Researcher: What stands out at this site is a proline lying between the two cysteines of the active-site motif in the target, a thioredoxin family protein from Weeksellaceae. Here are the sequences, both numbered from one.
Target: MSQKFQEIINSERPVLIDFFATWCQPCKIQSSVLNTVKENVGEGARIIKVDVDQYPALAAQYGVRGVPTLAVFKNGELL
Starting binder, a 73-residue minibinder: DEEYSSKAYRTLIKKVSLLYDLVKKDKLKFKFNKEKLEKLIKKYEKEVEDNPGNPEYEAIYYALKALKDELNQ

A model of the two together, with the target as the first chain:
Amino acid sequence: MSQKFQEIINSERPVLIDFFATWCQPCKIQSSVLNTVKENVGEGARIIKVDVDQYPALAAQYGVRGVPTLAVFKNGELL
Amino acid sequence: DEEYSSKAYRTLIKKVSLLYDLVKKDKLKFKFNKEKLEKLIKKYEKEVEDNPGNPEYEAIYYALKALKDELNQ
Repeated sequence: MSQKFQEIINSERPVLIDFFATWCQPCKIQSSVLNTVKENVGEGARIIKVDVDQYPALAAQYGVRGVPTLAVFKNGELL
Repeated sequence: DEEYSSKAYRTLIKKVSLLYDLVKKDKLKFKFNKEKLEKLIKKYEKEVEDNPGNPEYEAIYYALKALKDELNQ
């Protein structure tokens, strides 16, 4: 996952990362809005969900201390 | 509680707006689909009307309306 994550965020296209957890109720609402955004941006951007309970090391690497947390990357840089 | 919800929506809209701005700049000539967004707003307006007191449908509806307002600027 970490190697795939690095390949994803190094993309020339913008990438929005949705850090979520299954117990997080506001995350569900946010994910529903992001599904609409994903359909609107199409191939212009990527929207990727990361379950912080399944990938705690990845969440920690980017300073994710709670959910929901959104991060936008482009060319490997956190914006 | 009210402050937390308002902050969450502001953060969501801010990040989505940033994403759209970056997509516009990437020469992909992305054309925002206003009709699709409007259809979703109308859909969730109806869901709120048909399901009074459902906080999930209300939150989705207002988030979509806020997104529309942000993107029209």
So that proline is the target's P26. What surrounds it, and what does the starting binder put there?

Modeller: P26 begins a helical stretch of the target that runs through I29, Q30, V33, L34 and V37 to N40 and V41. Beside it lie the strand residues L70 and V72 and loops around R13 and G44. The binder's helix 1 covers much of this: L12 meets Q30, V33 and L34, K15 lies along L70 and V72, and V16 touches V37. Helices 2 and 3 add L40 and L64, both against T36. No assay stands behind any of this; the structures and the effects on binding are all model predictions.

Researcher: The first candidate has one replacement, A63I, in the binder's helix 3. What does it do to the binder's predicted affinity for the target?

Modeller: Nothing meaningful; predicted affinity holds steady, and the starting design stays the incumbent. A63 only grazes the target's V33, while I63 makes a proper contact with it. The larger nonpolar side chain probably suits a valine, but here that brings no predicted gain.

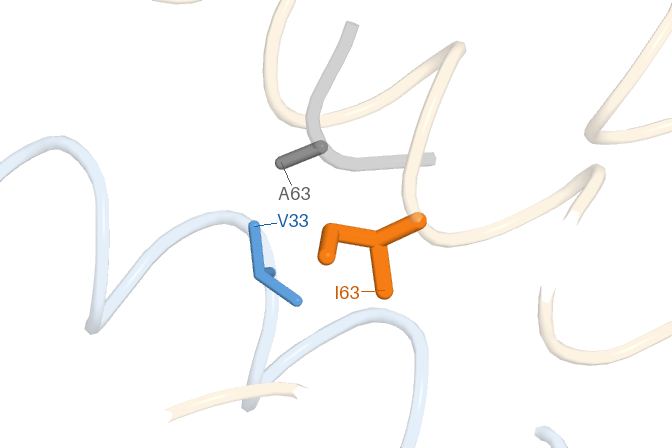
A63I, with the old side chain in gray, the new one in orange and the target's V33 in blue. These views use one predicted model apiece and draw its polar contacts as dashes; the text follows the consensus of the predictions, so the two can differ.

Researcher: Next, K15D and V16P in helix 1, with L64A in helix 3. Is predicted binding better after these replacements, or not?

Modeller: Not. It's predicted to be worse, so the incumbent stays. In the incumbent, K15 lies on the target's L70 and V72, V16 on V37, and L64 on T36. The model finds no reliable placement for the candidate, so its new contacts can't be read. A likely contributor is proline, which fits poorly inside a helix, but the three replacements can't be separated.

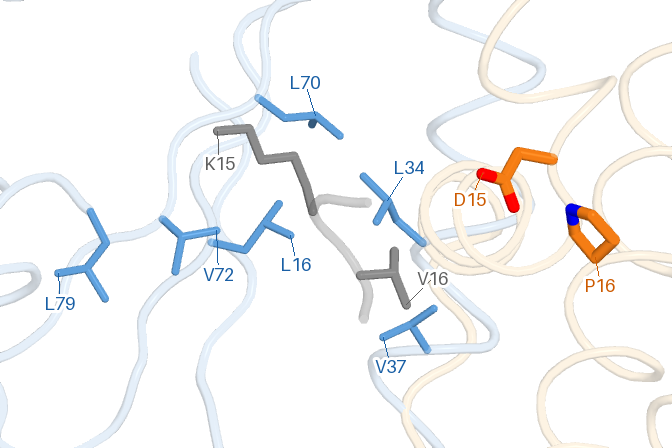
K15D and V16P laid onto the earlier design's pose, near the target's L34, V37, L70 and V72.

Researcher: Now K15E alone, in helix 1. Does it reduce predicted binding to the target?

Modeller: Yes, it reduces it, and the incumbent is kept. K15 rests against the target's L70 and V72; with E15 the modelled pose is too uncertain to say what replaces that. This time a single replacement carries the loss. The likely reason is charge: an acid takes the place of a base beside a nonpolar patch.

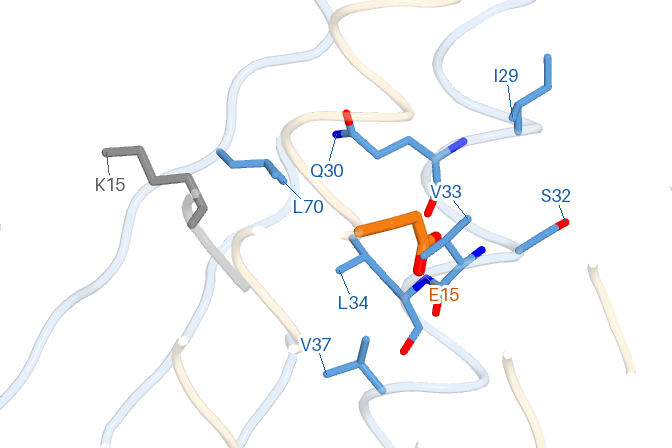
K15E laid onto the earlier design's pose, with the target's V33, L34, V37 and L70 among the residues drawn.

Researcher: Y4F and N51H in loops, plus L67M in helix 3. Would this set be considered an affinity-maturing change?

Modeller: Yes, by prediction it matures affinity, and this candidate becomes the incumbent. Y4 comes near the target's P26 without settling on it, whereas F4 rests on both P26 and I29. M67 now reaches V37 and N40, which L67 hardly did. H51, like N51, has no steady contact. Elsewhere, E56 gains a hydrogen bond to S32, while Y20 loses V37. Dropping the tyrosine's hydroxyl plausibly suits nonpolar P26 and I29, though the credit is shared.

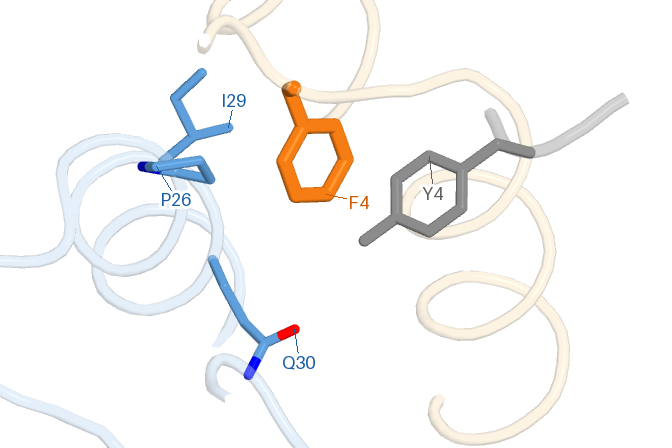
Y4F, with the old binder laid onto the new pose, beside the target's P26, I29 and Q30.

Researcher: V16M by itself, in helix 1. What does it do to predicted affinity?

Modeller: Lowers it, so the incumbent stands. V16 contacts the target's V37. M16 has no dependable modelled position, so its contacts can't be compared. Methionine is nonpolar too, so polarity doesn't account for the loss; its greater length may be hard to fit in these surroundings.

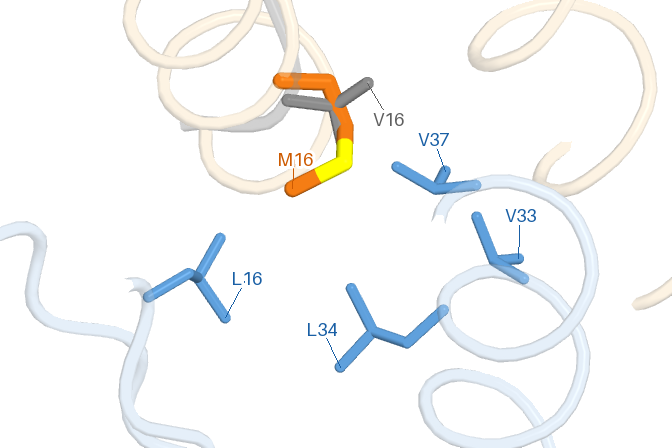
V16M near the target's L16, V33, L34 and V37.

Researcher: E3G in a loop, K15A in helix 1 and F30Y in a loop. Is predicted binding better after them, or not?

Modeller: Not better; it's predicted to be unchanged, and the incumbent remains. Position 3 has no steady target contact either way. A15 still touches the target's L70, as K15 does. F30 sits on V41; Y30 keeps that contact, adds G44, and its side chain hydrogen-bonds to the backbone of N40. Those extra contacts bring no predicted gain, and the contacts alone don't say why.

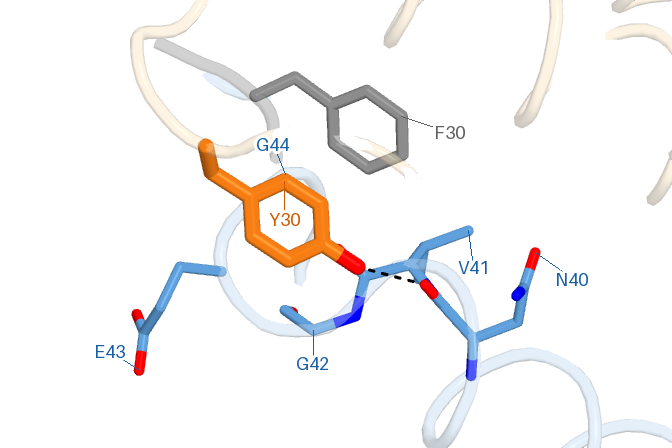
F30Y beside the target's N40, V41, E43 and G44.

Researcher: L18I in helix 1 with F30Y in the loop. Does this pair reduce predicted binding?

Modeller: No, it's predicted to increase it, and the pair is carried forward as the new incumbent. I18 holds the same target residue as L18, V72. Y30 leaves V41 and settles on R13 and G44, while L40 in helix 2 gains N40. Tyrosine's polar hydroxyl may suit this more polar loop edge. Still, F30Y was flat in other company, so neither replacement can claim the gain.

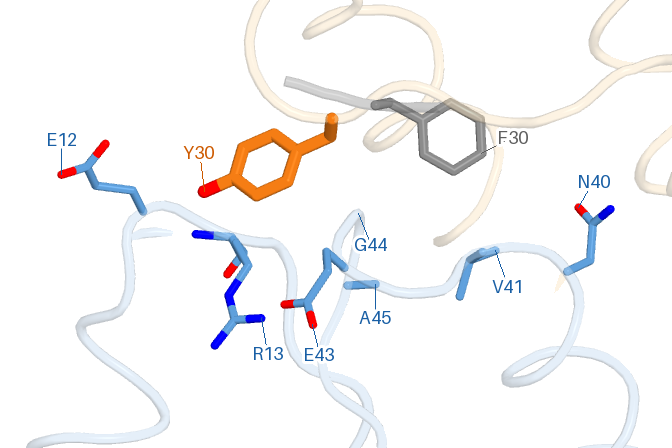
F30Y near the target's R13, V41, E43 and G44.

Researcher: L12F and Y20Q in helix 1, and Y44W in helix 2. Would that be considered an affinity-maturing change?

Modeller: No, it erodes predicted affinity, and by a large margin. The incumbent stays. L12 contacts the target's Q30 and V33, Y20 touches V41 and hydrogen-bonds to N40, and Y44 rests on T36. All three contact residues change at once, and the model can't place the result with confidence. Added bulk at positions 12 and 44 may crowd the interface, but the trio hides each one's share.

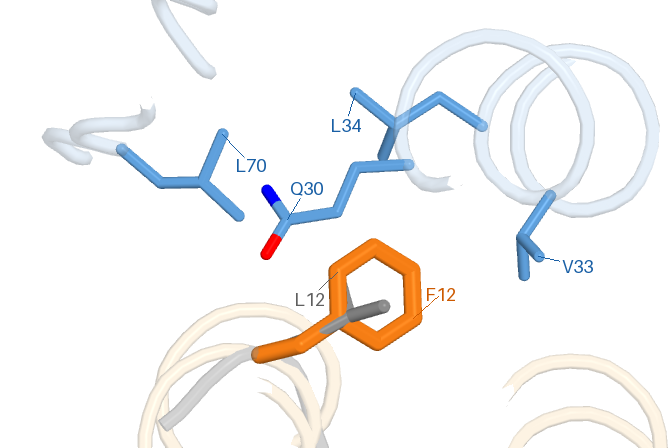
L12F near the target's Q30, V33, L34 and L70.

Researcher: E3G in the loop and K25E in helix 1. What do they do to predicted affinity?

Modeller: Lower it, by a lot, and the incumbent is retained. E3 only skims the target's P26, and K25 has no steady target contact, so lost contacts don't explain so large a drop. The candidate's pose is unreliable as well. K25E reverses a charge, which may matter, but this pair doesn't isolate it.

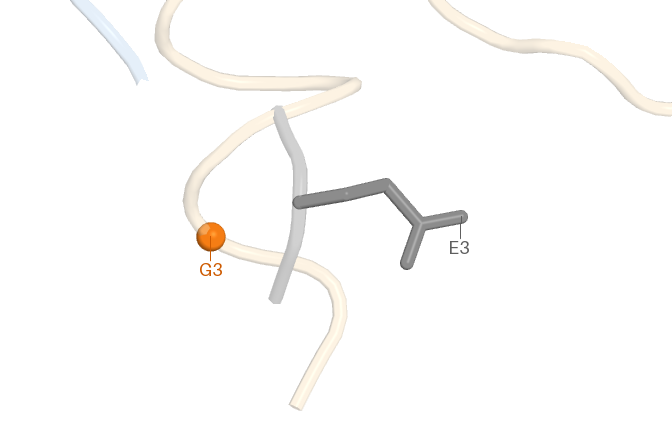
E3G laid onto the earlier design's pose, with no target residue close enough to be drawn.

Researcher: A8D and V16M in helix 1, with I60T in helix 3. Is predicted binding better after this set, or not?

Modeller: Better, yes, by prediction, and this candidate becomes the incumbent. D8 comes loosely near the target's P26 and P68. M16 keeps V37 and adds L34, plausibly because methionine is longer than valine. T60 keeps T36 but gives up S32 and V33. Around them, F4 gains Q30 and Y44 gains a hydrogen bond to T36, while L12 loses Q30 and L19 loses P14 and A45. V16M lowers predicted affinity when made alone, so its value seems to depend on its surroundings.

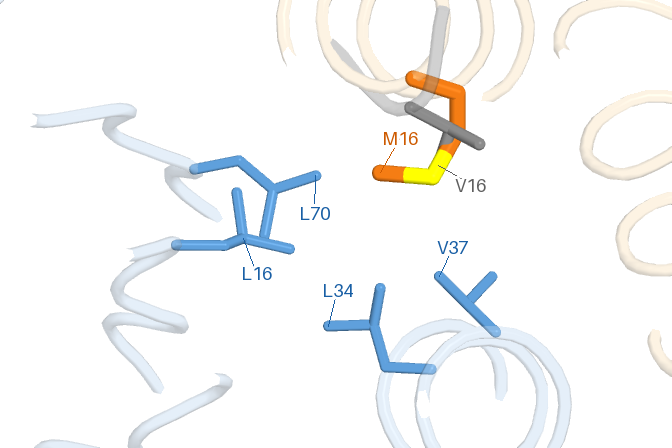
V16M beside the target's L16, L34, V37 and L70.

Researcher: F4V in the loop and K15E in helix 1. Does this pair reduce predicted binding?

Modeller: Yes, it reduces it, and the incumbent holds. F4 covers the target's P26, I29 and Q30; V4 has no steady contact, probably because it is too small to span them. E15 still touches L70, as K15 does, so any harm there would more likely come from charge than from lost contact. L12 also lets go of V33, and M16 trades L34 for L16. The two replacements share the blame.

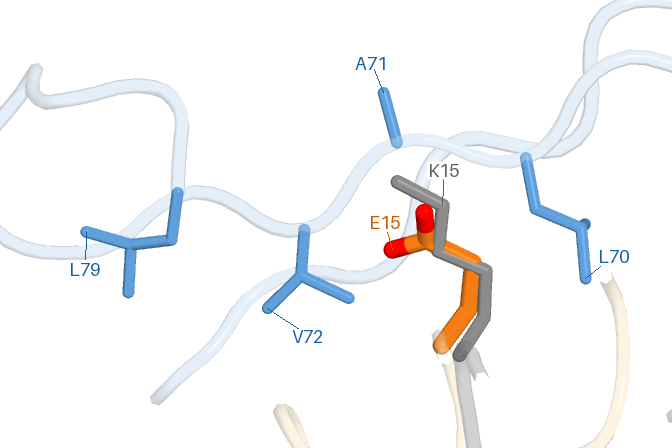
K15E near the target's L70, A71, V72 and L79.

Researcher: L40K in helix 2 and A59F in helix 3. Would these be considered affinity-maturing?

Modeller: No, they erode predicted affinity severely, so the incumbent stays. L40 sits on the target's T36 and N40. K40 gives those up for a salt bridge with E39, while K36 loses its own contact with E39. F59 does settle on I29, which A59 only brushes. The new salt bridge may not repay the lost leucine packing, but A59F could also be at fault.

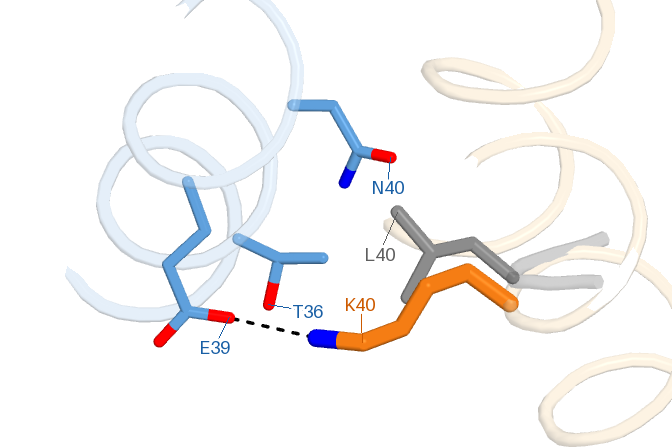
L40K beside the target's T36, E39 and N40.

Researcher: E3G alone, in the loop. What does it do to predicted affinity?

Modeller: Nothing meaningful; predicted affinity holds steady and the incumbent is unchanged. Both E3 and G3 only skirt the target's P26 and I29, so there is little contact to lose. This casts more suspicion on K25E in the earlier pair, without proving it, since the surrounding design has changed.

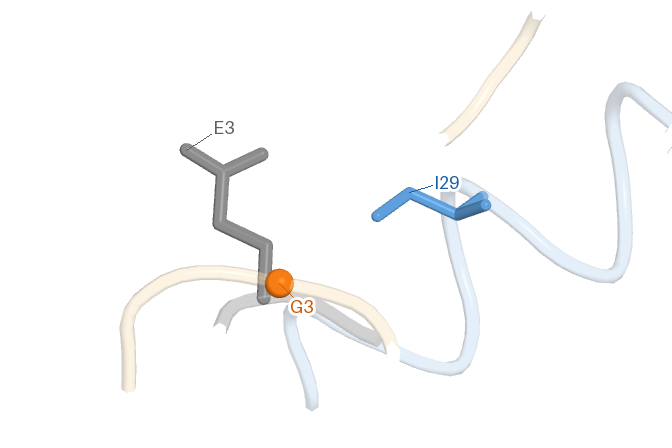
E3G near the target's I29.

Researcher: A63I in helix 3, on the current incumbent. Is predicted binding better after it, or not?

Modeller: Better, yes, as predicted, and it's carried forward as the new incumbent. A63 only grazes the target's V33 and V37; I63 settles on V33. L12 also regains Q30, M16 gains L16, and L19 regains A45. The added nonpolar bulk probably helps beside V33, but the same replacement was flat on the starting design, so the benefit appears to depend on context.

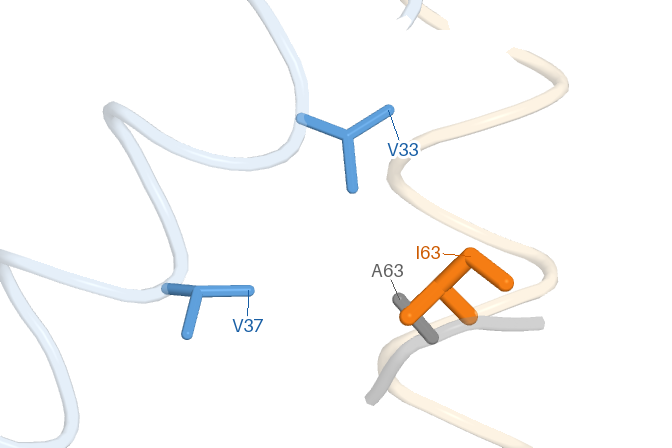
A63I beside the target's V33 and V37.

Researcher: L12I in helix 1 and K36Y in helix 2. Does this pair reduce predicted binding?

Modeller: Yes, it reduces it heavily, and the incumbent is kept. L12 holds the target's Q30 and V33, and K36 lies against E39. No trustworthy pose emerges for the candidate. K36Y removes a positive charge beside an acidic residue, a plausible cost, but L12I may contribute too.

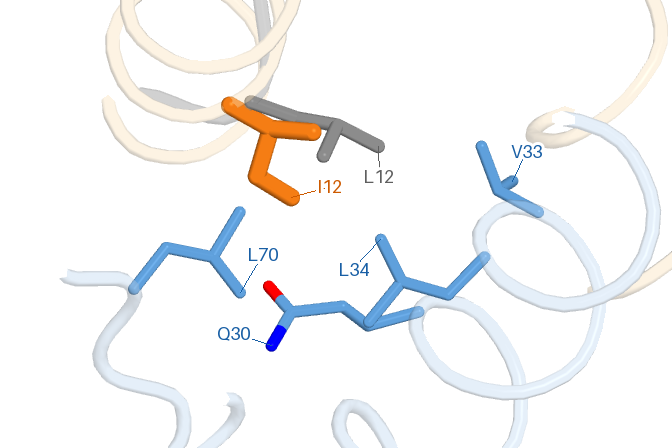
L12I near the target's Q30, V33, L34 and L70.

Researcher: L22A in helix 1, with A59Y and I63Q in helix 3. Would this be considered an affinity-maturing change?

Modeller: No, it erodes predicted affinity greatly. The incumbent remains. L22 covers the target's P14, K74 and L79, I63 sits on V33, and A59 barely meets I29 and V33. The modelled pose is unreliable. Shrinking L22 and putting polar glutamine beside V33 both plausibly weaken nonpolar packing, though the set doesn't separate them from A59Y.

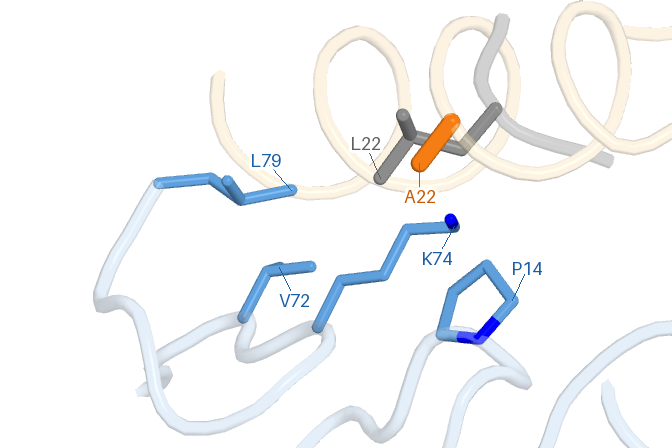
L22A beside the target's P14, V72, K74 and L79.

Researcher: E3Y in the loop and Y20Q in helix 1. What do they do to predicted affinity?

Modeller: Lower it, again by a lot, and the incumbent stays. Y3 gains the target's I29, but Q20 has no steady contact, whereas Y20 touches V37, N40 and V41 and hydrogen-bonds to N40. Glutamine lacks the aromatic ring, which probably matters here. M67 gains V37, but V23 loses V41, and M16 and L19 both lose L16. E3Y's share stays unknown.

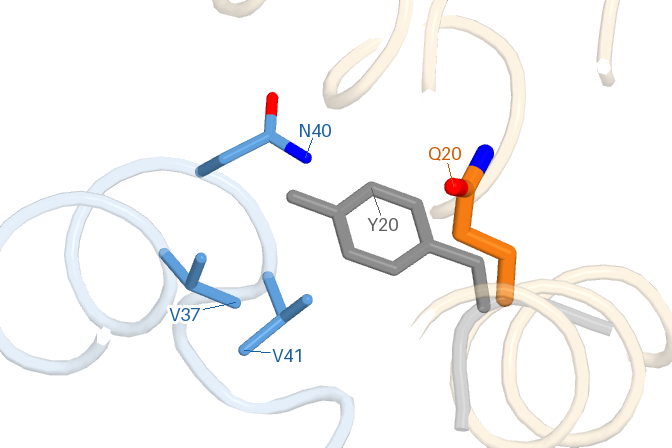
Y20Q beside the target's V37, N40 and V41.

Researcher: T60Y alone, in helix 3. Is predicted binding better after it, or not?

Modeller: Not. It's predicted to be far worse, and the incumbent stands. T60 makes a modest contact with the target's T36; Y60 leaves the model without a confident placement. With only one replacement, the loss belongs to it, and tyrosine's much greater size is the likely problem.

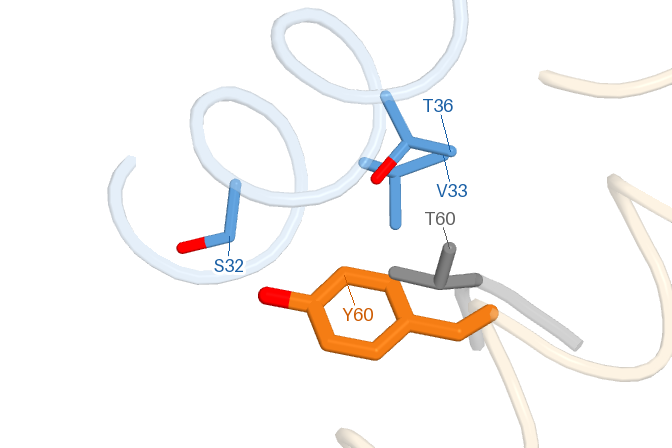
T60Y near the target's S32, V33 and T36.

Researcher: I13K in helix 1 and F32I in a loop. Does this pair reduce predicted binding?

Modeller: No, it's predicted to increase it, and the candidate becomes the incumbent. Position 13 has no steady target contact before or after. F32 rests on the target's N40, while I32 only brushes it. M16 also loses L16, and V23 loses V41. The contacts don't explain the gain; if anything, they point the other way.

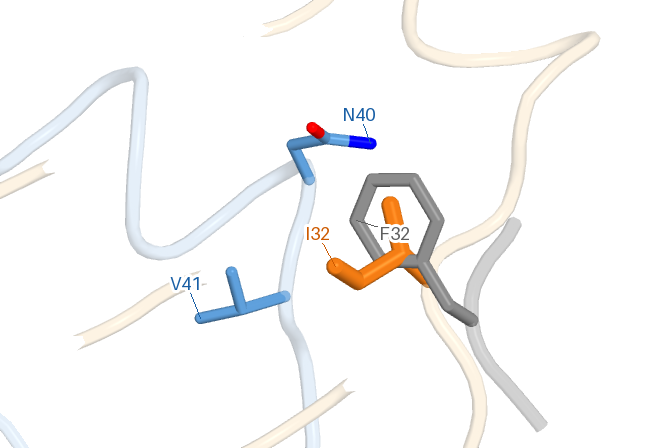
F32I beside the target's N40 and V41.

Researcher: Which design stands at the end, and what does this target want from a binder?

Modeller: That last candidate is the best overall, predicted to bind far better than the starting design.
Final binder: DEEFSSKDYRTLKKKMSILYDLVKKDKLKYKINKEKLEKLIKKYEKEVEDHPGNPEYEATYYILKAMKDELNQ

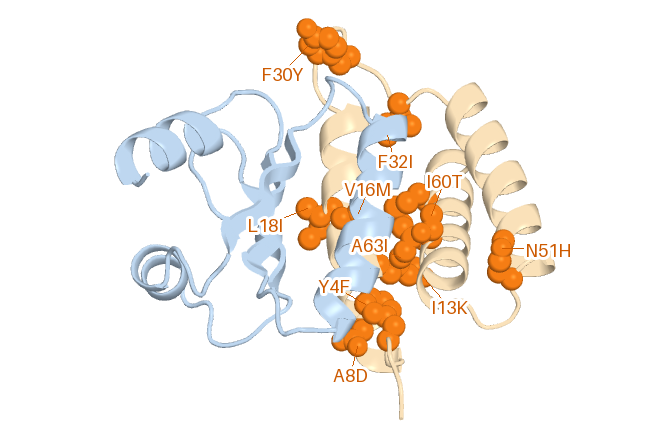
The whole final complex, with the target in pale blue, the binder in pale orange and side chains that differ from the start as orange spheres.

Modeller: The predictions favor a largely nonpolar face along the target's helix. F4 covers P26, I29 and Q30; valine there did worse, though alongside K15E. L12 serves Q30 and V33, and both sets that altered it fell far. I63 suits V33, and M16 suits L34 and V37, but both depend on the surrounding design.

Toward N40 and V41, an aromatic with a polar group looks valuable: both sets containing Y20Q lost heavily. L40 fits T36, E39 and N40 better than lysine seems to, with A59F as a confounder. Position 60 favors something compact beside T36, since tyrosine alone was very costly.

At the edges, I18 meets V72, L22 meets P14 and L79, and Y30 suits R13, E43 and G44. Position 15 should avoid acids near L70: glutamate alone lowered predicted affinity, whereas alanine sat in a set that stayed flat. Finally, contact isn't everything: I13K with F32I improved the prediction without adding any, and K25E remains a suspect despite touching nothing steadily.